A minibinder for a bacterial cupin protein

The target is a bacterial mannose-6-phosphate isomerase-like protein of the cupin superfamily.

Target sequence: MSEQIDLSDHGPAPYVVNIEDATLENTNYRSTLWTGTYMQLTVMAIAPGDDIGLEVHEDHDQFLRIEEGRGRAQLGPAQDDLSFDREVGDDDIVMVPAGQWHNITNTGDVPLKVYSLYSPPEHVHGTVHATKADQEADPTED

Starting binder: VTRYEFMLREARKKNALELLRMVRKLARRTARAEERGNPAFADEMRRALDDVRPLYAEALERAQ

Predicted complex (target, then binder):
């Protein structure tokens, strides 16, 4: 009997999961959990001191929810103008509008466990990055 | 720092309402983990629950 939630990408089929358990059990830097036509659900575990990476998505809105940990959300209109700056922790969400530069940094000393939605999908269906370095080496992640 | 240690450290910063919410969350996580047959996660959540409950009791006394 499996003790763990199946973290493969279940999209685009109908799917039900306890997202709290999926997010807490995930140890990958990123796993796409459900990819459909208009939305993509991912789970992430960000090591202490690491981050999502400063970026902007011109064509996507993004939602993130912190399941566990402490972090810092920085957003703004330019790479060097991140004036929206907030500490985040358990149960907080971060809404990232298309066109906003943004980063989420793990400022705590435990993995920052988050789940996120992209609208529309950002990552290739079924993408798994065990570490941030794996994402940085992935040619599909421009 | 382990997840258990993190949870206890955060619990010590919480007021009574926040601790009640945490106790309920840990109880739900424990129950779901047992139902799914994940004893390692269930034990971790139960250990935390057992140690957060006294903090909740203390916070209730201070609020009264």
């Amino acid at each position: 009997m499996s003790e763990q939630i199946d973290l493969s990408d279940h999209g685009p089929a109908p799917y039900v999961v306890n997202i709290e358990d999926a997010t807490l059990e995930n140890t990958n830097y990123r796993s796409t959990l459900w990819t459909g036509t208009y939305m993509q659900l991912t789970v992430m575990a960000i090591a202490p001191g690491d981050d999502i990476g400063l970026e902007v998505h011109e064509d996507h809105d993004q939602f993130l929810r912190i399941e566990e940990g402490r972090g810092r959300a920085q957003l703004g209109p330019a790479q060097d103008d991140l004036s929206f700056d907030r500490e985040v922790g358990d149960d907080d969400i971060v809404m990232v509008p298309a066109g906003q530069w943004h980063n989420i940094t793990n400022t705590g000393d435990v993995p920052l466990k988050v789940y996120s939605l992209y609208s529309p999908p950002e990552h290739v269906h079924g993408t798994v990055h065990a570490t941030k370095a794996d994402q940085e080496a992935d040619p599909t992640e421009d | 720092v382990t997840r258990y240690e993190f949870m206890l450290r955060e619990a010590r910063k919480k007021n009574a309402l926040e601790l009640l919410r945490m106790v309920r969350k840990l109880a739900r996580r424990t129950a779901r983990a047992e139902e799914r047959g994940n004893p390692a996660f269930a034990d971790e959540m139960r250990r935390a629950l057992d140690d957060v409950r006294p903090l909740y009791a203390e916070a209730l006394e201070r609020a009264q």

Nobody has measured binding here: every structure and outcome is a computed prediction.

1. The first substitution, T2I, leaves predicted binding about the same. In the binder's opening loop, threonine and isoleucine alike only graze target V110. Elsewhere, salt bridges form while hydrogen bonds and some packing disappear. The starting design remains the parent, the best design so far, on which the next step builds.

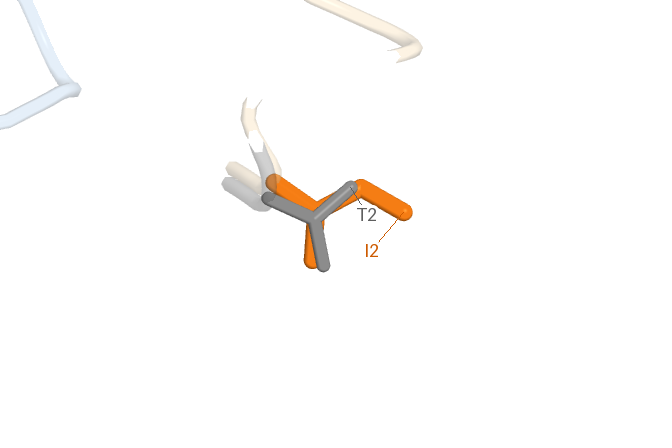
T2I, with the old side chain gray and the new one orange; target residues, otherwise blue, are too distant to be drawn. Dashes in these pictures mark polar contacts in a single prediction; the discussion ignores those that don't recur across predictions.

2. With F6Y, predicted binding is stronger. In helix 1, phenylalanine rests against target E68, G69 and V110. Tyrosine keeps that packing and adds hydrogen bonds to target D90 and the backbone of target G69. Its hydroxyl probably helps by satisfying polar groups at the ring's edge. This becomes the parent.

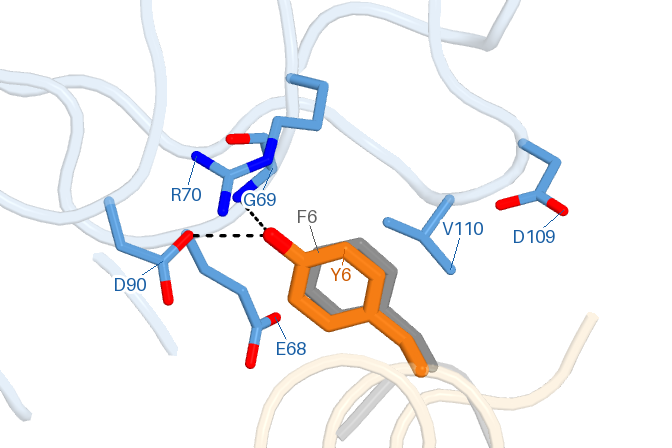
F6Y beside target E68, G69, D90 and V110.

3. Pairing E10Y with R36P is computed to be very unfavorable. In the parent, binder E10 in helix 1 forms a salt bridge with target R70, and binder R36 in helix 2 bridges target D21 and E25. Both charges go, and proline may distort the helix. The variant cannot be placed reliably, so these explanations are inferences from the parent, which stays.

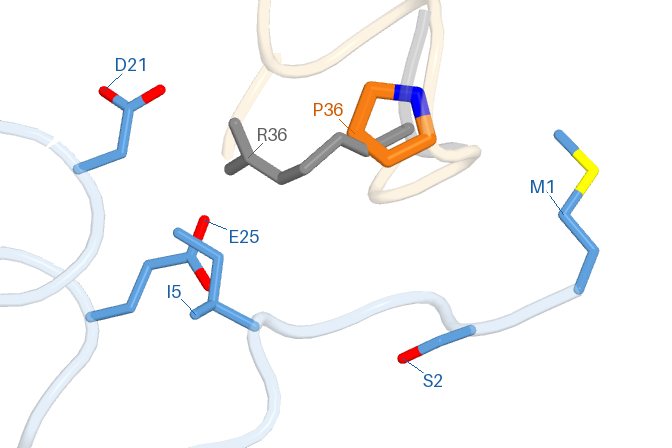
R36P laid onto the parent's pose, near target I5, D21 and E25.

4. R3K and E10Y together make predicted binding much weaker. Binder R3, in helix 1, pairs with target E68. Lysine keeps the charge but has less reach and fewer hydrogen-bond donors, while tyrosine cannot form the bridge to target R70. Either could matter, and no dependable complex emerges to tell them apart.

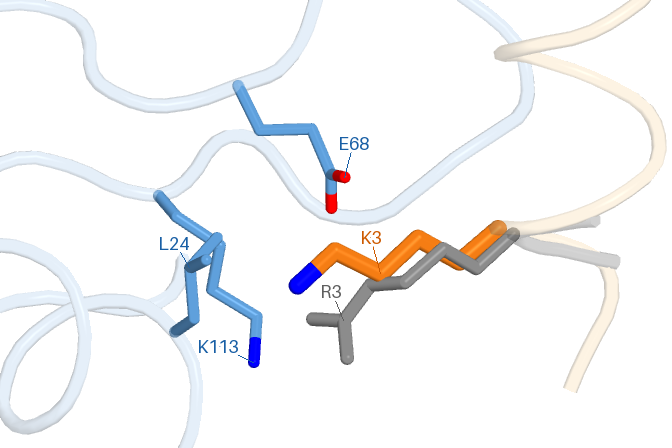
R3K overlaid on the parent's pose, with target L24, E68 and K113.

5. Next come K25H and R36L, and predicted binding is far weaker. In helix 2, the lysine pairs with target D91 and the arginine with target D21 and E25. The new contacts are uncertain, but a mostly neutral histidine and a nonpolar leucine seem poor partners for those acids.

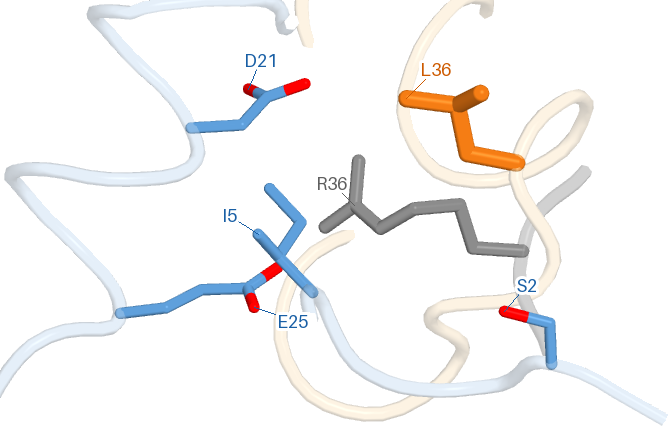
R36L near target S2, I5, D21 and E25.

6. Y6K with F41Y is computed to be strongly unfavorable. Lysine removes the ring and hydroxyl that fit around target G69 and D90. In helix 3, tyrosine adds a polar group to a ring that lies against target L24. Losing binder Y6 is a plausible cause, though the substitutions are not separated and the binder's placement is unresolved.

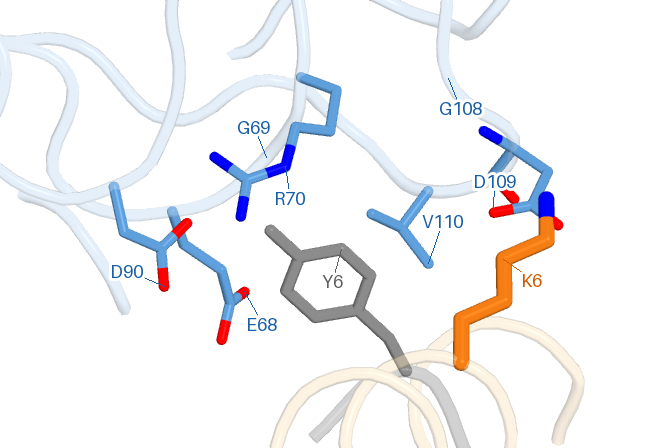
Y6K superimposed on the parent's pose, among target E68, G69, D90 and V110.

7. For E10G plus R29W, predicted binding is much weaker. Binder R29, in helix 2, lies against target L24 and bridges target E20 and E67, a role that bulky, neutral tryptophan seems unlikely to fill. Glycine gives up the pairing with target R70 and may loosen helix 1. No trustworthy arrangement is found for the variant.

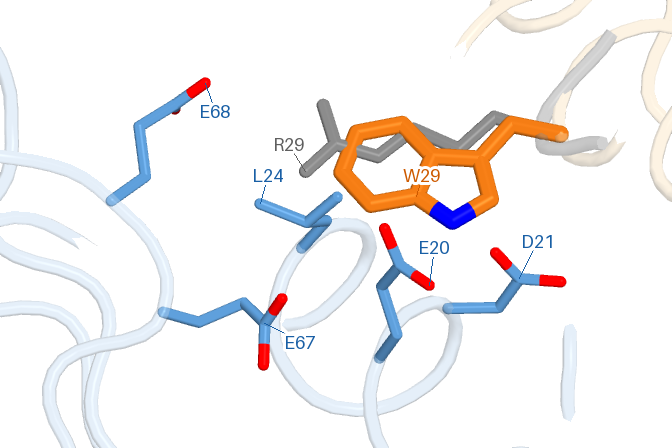
R29W laid onto the parent's pose, near target E20, L24 and E67.

8. Combining Y6W and K25Y is computed to be highly unfavorable. Tryptophan is aromatic, but larger than tyrosine and without the hydroxyl suited to target G69 and D90. The other substitution removes the charge facing target D91. With the complex uncertain, either loss may be responsible.

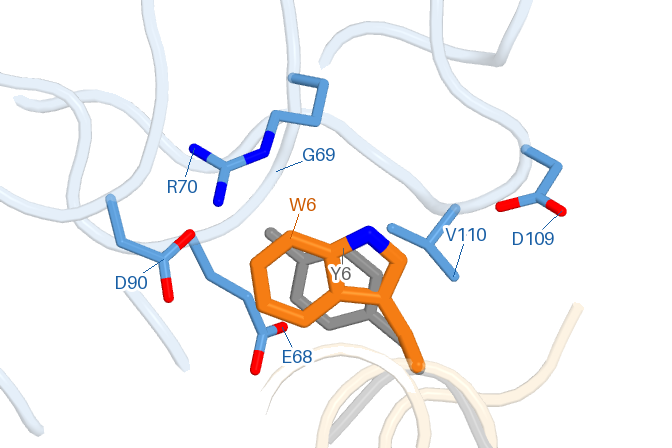
Y6W overlaid on the parent's pose, beside target E68, G69, D90 and V110.

9. K25E and R32Q leave predicted binding far weaker. In helix 2 of the parent, binder R32 hydrogen-bonds to target N18 and bridges target E20 and D21. Glutamine cannot make those salt bridges, and glutamate at binder position 25 may repel target D91. The model settles on no reliable placement.

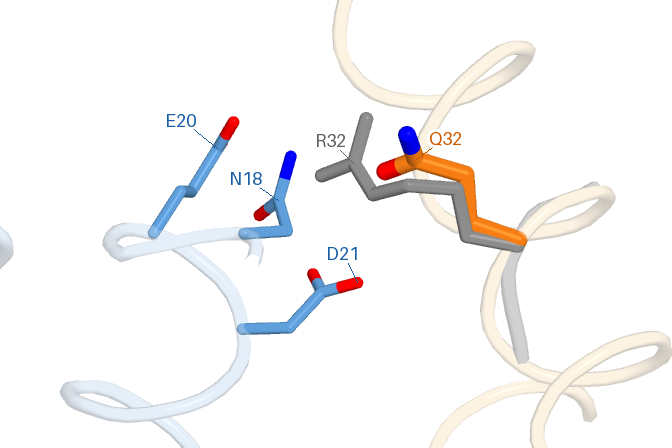
R32Q superimposed on the parent's pose, with target N18, E20 and D21.

10. With R9Y and R29M, predicted binding is again much weaker. Binder R9 in helix 1 pairs with target D109, and binder R29 with target E20 and E67. Methionine might mimic arginine's packing, but neither replacement is charged, which may explain why no convincing complex forms. The parent is still the design from step 2.

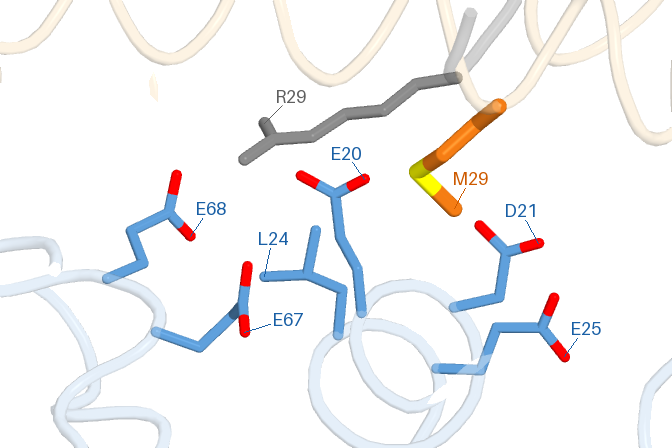
R29M among target E20, L24, E67 and E68.

11. V1A with R21Y is computed to be favorable. At the binder's tip, valine touches target D109 and V110; alanine gives up the latter but makes a backbone-to-backbone hydrogen bond with target D109. In helix 2, arginine has no lasting contact, whereas tyrosine just brushes target D91. Binder K25 also gains packing against target E20. The backbone bond may help, but neither substitution is tested alone. Both enter the parent.

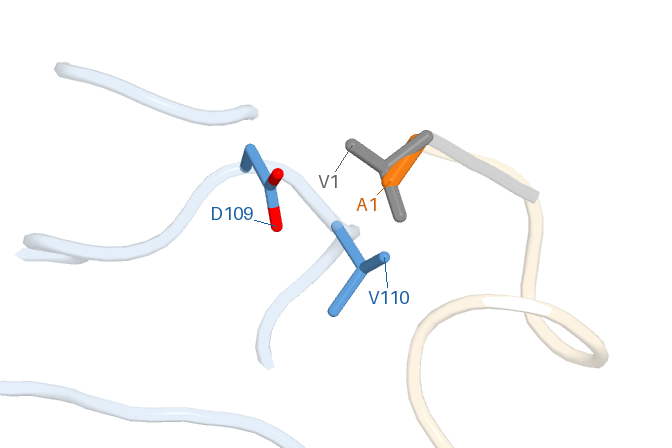
V1A beside target D109 and V110.

12. After M7Y and P39T, predicted binding is stronger. Methionine in helix 1 scarcely reaches target E68, while tyrosine lies against it and forms a hydrogen bond. In helix 3, threonine loses proline's contact with target S2. Binder Y21 gains a hydrogen bond to target D91, as binder K25 loses its packing with target E20 and binder R32 its hydrogen bond to target N18. The tyrosine bonds plausibly outweigh the losses, and both substitutions are carried forward.

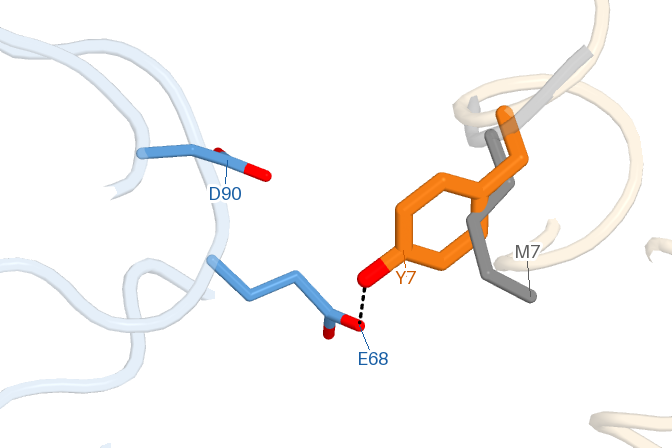
M7Y with target E68 and D90.

13. The pair M45W and D51E, both in helix 3, is computed to be favorable. Methionine only skims target L24 and E68, whereas tryptophan settles against the leucine. Neither acid at binder position 51 holds a target contact, and binder R3 loses packing with target E68 but keeps its salt bridge. Covering the leucine is a likely benefit, though glutamate may also steady the helix. This is the new parent.

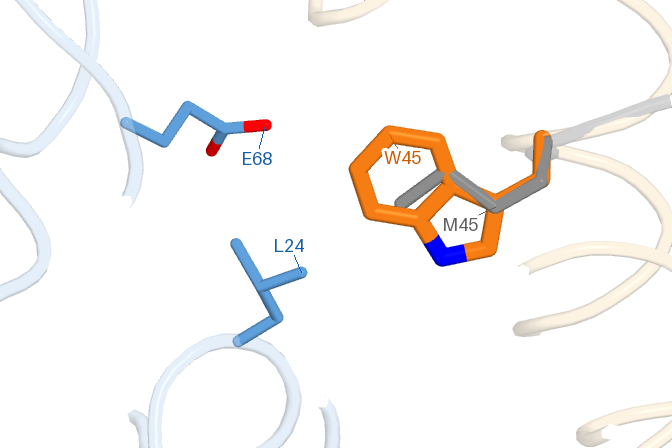
M45W near target L24 and E68.

14. E10R and R36E make predicted binding far weaker. Each reverses a charge in a salt bridge, so in the parent's arrangement arginine would face target R70 and glutamate would face target D21 and E25. Repulsion is a reasonable inference, although the variant's own contacts cannot be established.

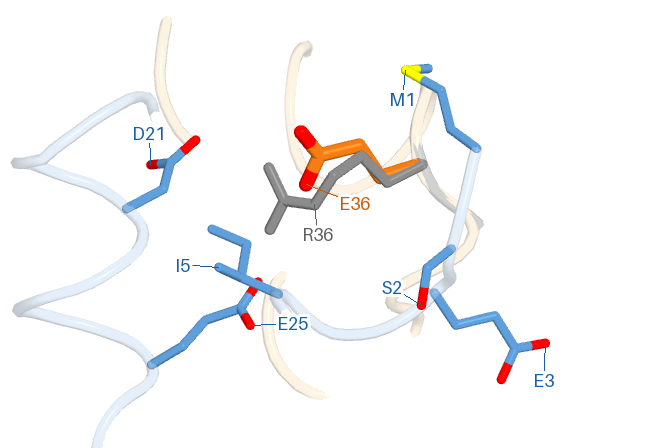
R36E laid onto the parent's pose, near target I5, D21 and E25.

15. R3Y with N38R is computed to be very unfavorable. Tyrosine trades the salt bridge with target E68 for packing against target E68, V110 and P111 and a hydrogen bond to that proline's backbone. In the loop after helix 2, arginine exchanges asparagine's contacts with target E3 for ones with target S2, Q4 and E25. Binder Y6 also loses its packing with target E68, and binder F41 leaves target L24. The new contacts apparently fail to compensate, and the parent stays.

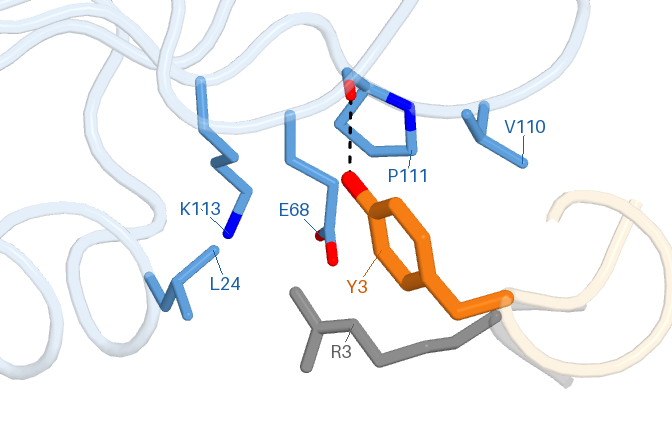
R3Y among target E68, V110, P111 and K113.

16. With R3H alone, predicted binding is much weaker. Histidine hydrogen-bonds to target E68 in place of the salt bridge, and binder F41 again leaves target L24, although binder R29 and R36 gain contacts. Arginine thus seems worth keeping despite the nearby positive charge of target K113, perhaps because its reach and charge help position the binder.

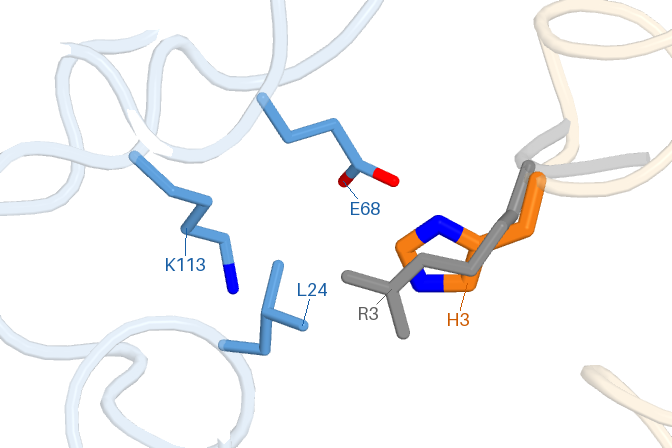
R3H beside target L24, E68 and K113.

The best design comes from step 13 and carries V1A, F6Y, M7Y, R21Y, P39T, M45W and D51E. Its predicted binding is far stronger than the starting design's, and its interface is modelled with confidence.

Final binder: ATRYEYYLREARKKNALELLYMVRKLARRTARAEERGNTAFADEWRRALDEVRPLYAEALERAQ

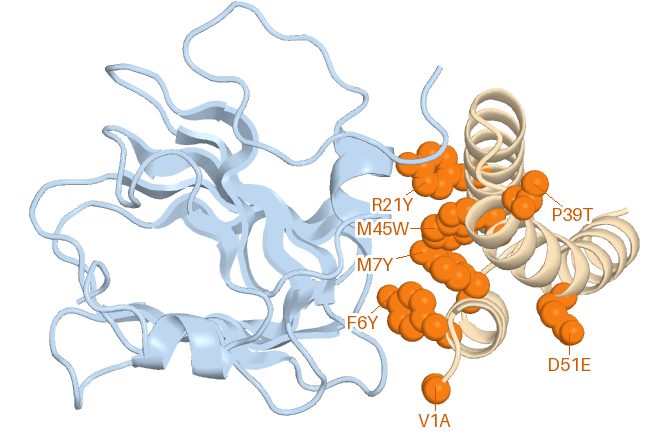
The final complex, with the target pale blue, the binder pale orange and side chains that differ from the start as orange spheres.

On this largely acidic surface, the predictions favor long, positively charged side chains. Binder R3 and R9 meet target E68 and D109, while binder K25, R29, R32 and R36 line helix 2 opposite target D91, E67, E20, D21 and E25. Binder E10 supplies the negative partner for target R70. Of these positions, only R3 is tested alone.

The predictions also favor aromatic rings among the charges. The clearest case is tyrosine at binder position 6, which both packs and forms hydrogen bonds. Paired substitutions support binder Y7 against target E68, and binder W45 joining F41 over target L24. They argue against neutralizing or reversing the salt bridges, replacing binder Y6 with lysine or tryptophan, and putting proline or glycine at helical contact positions.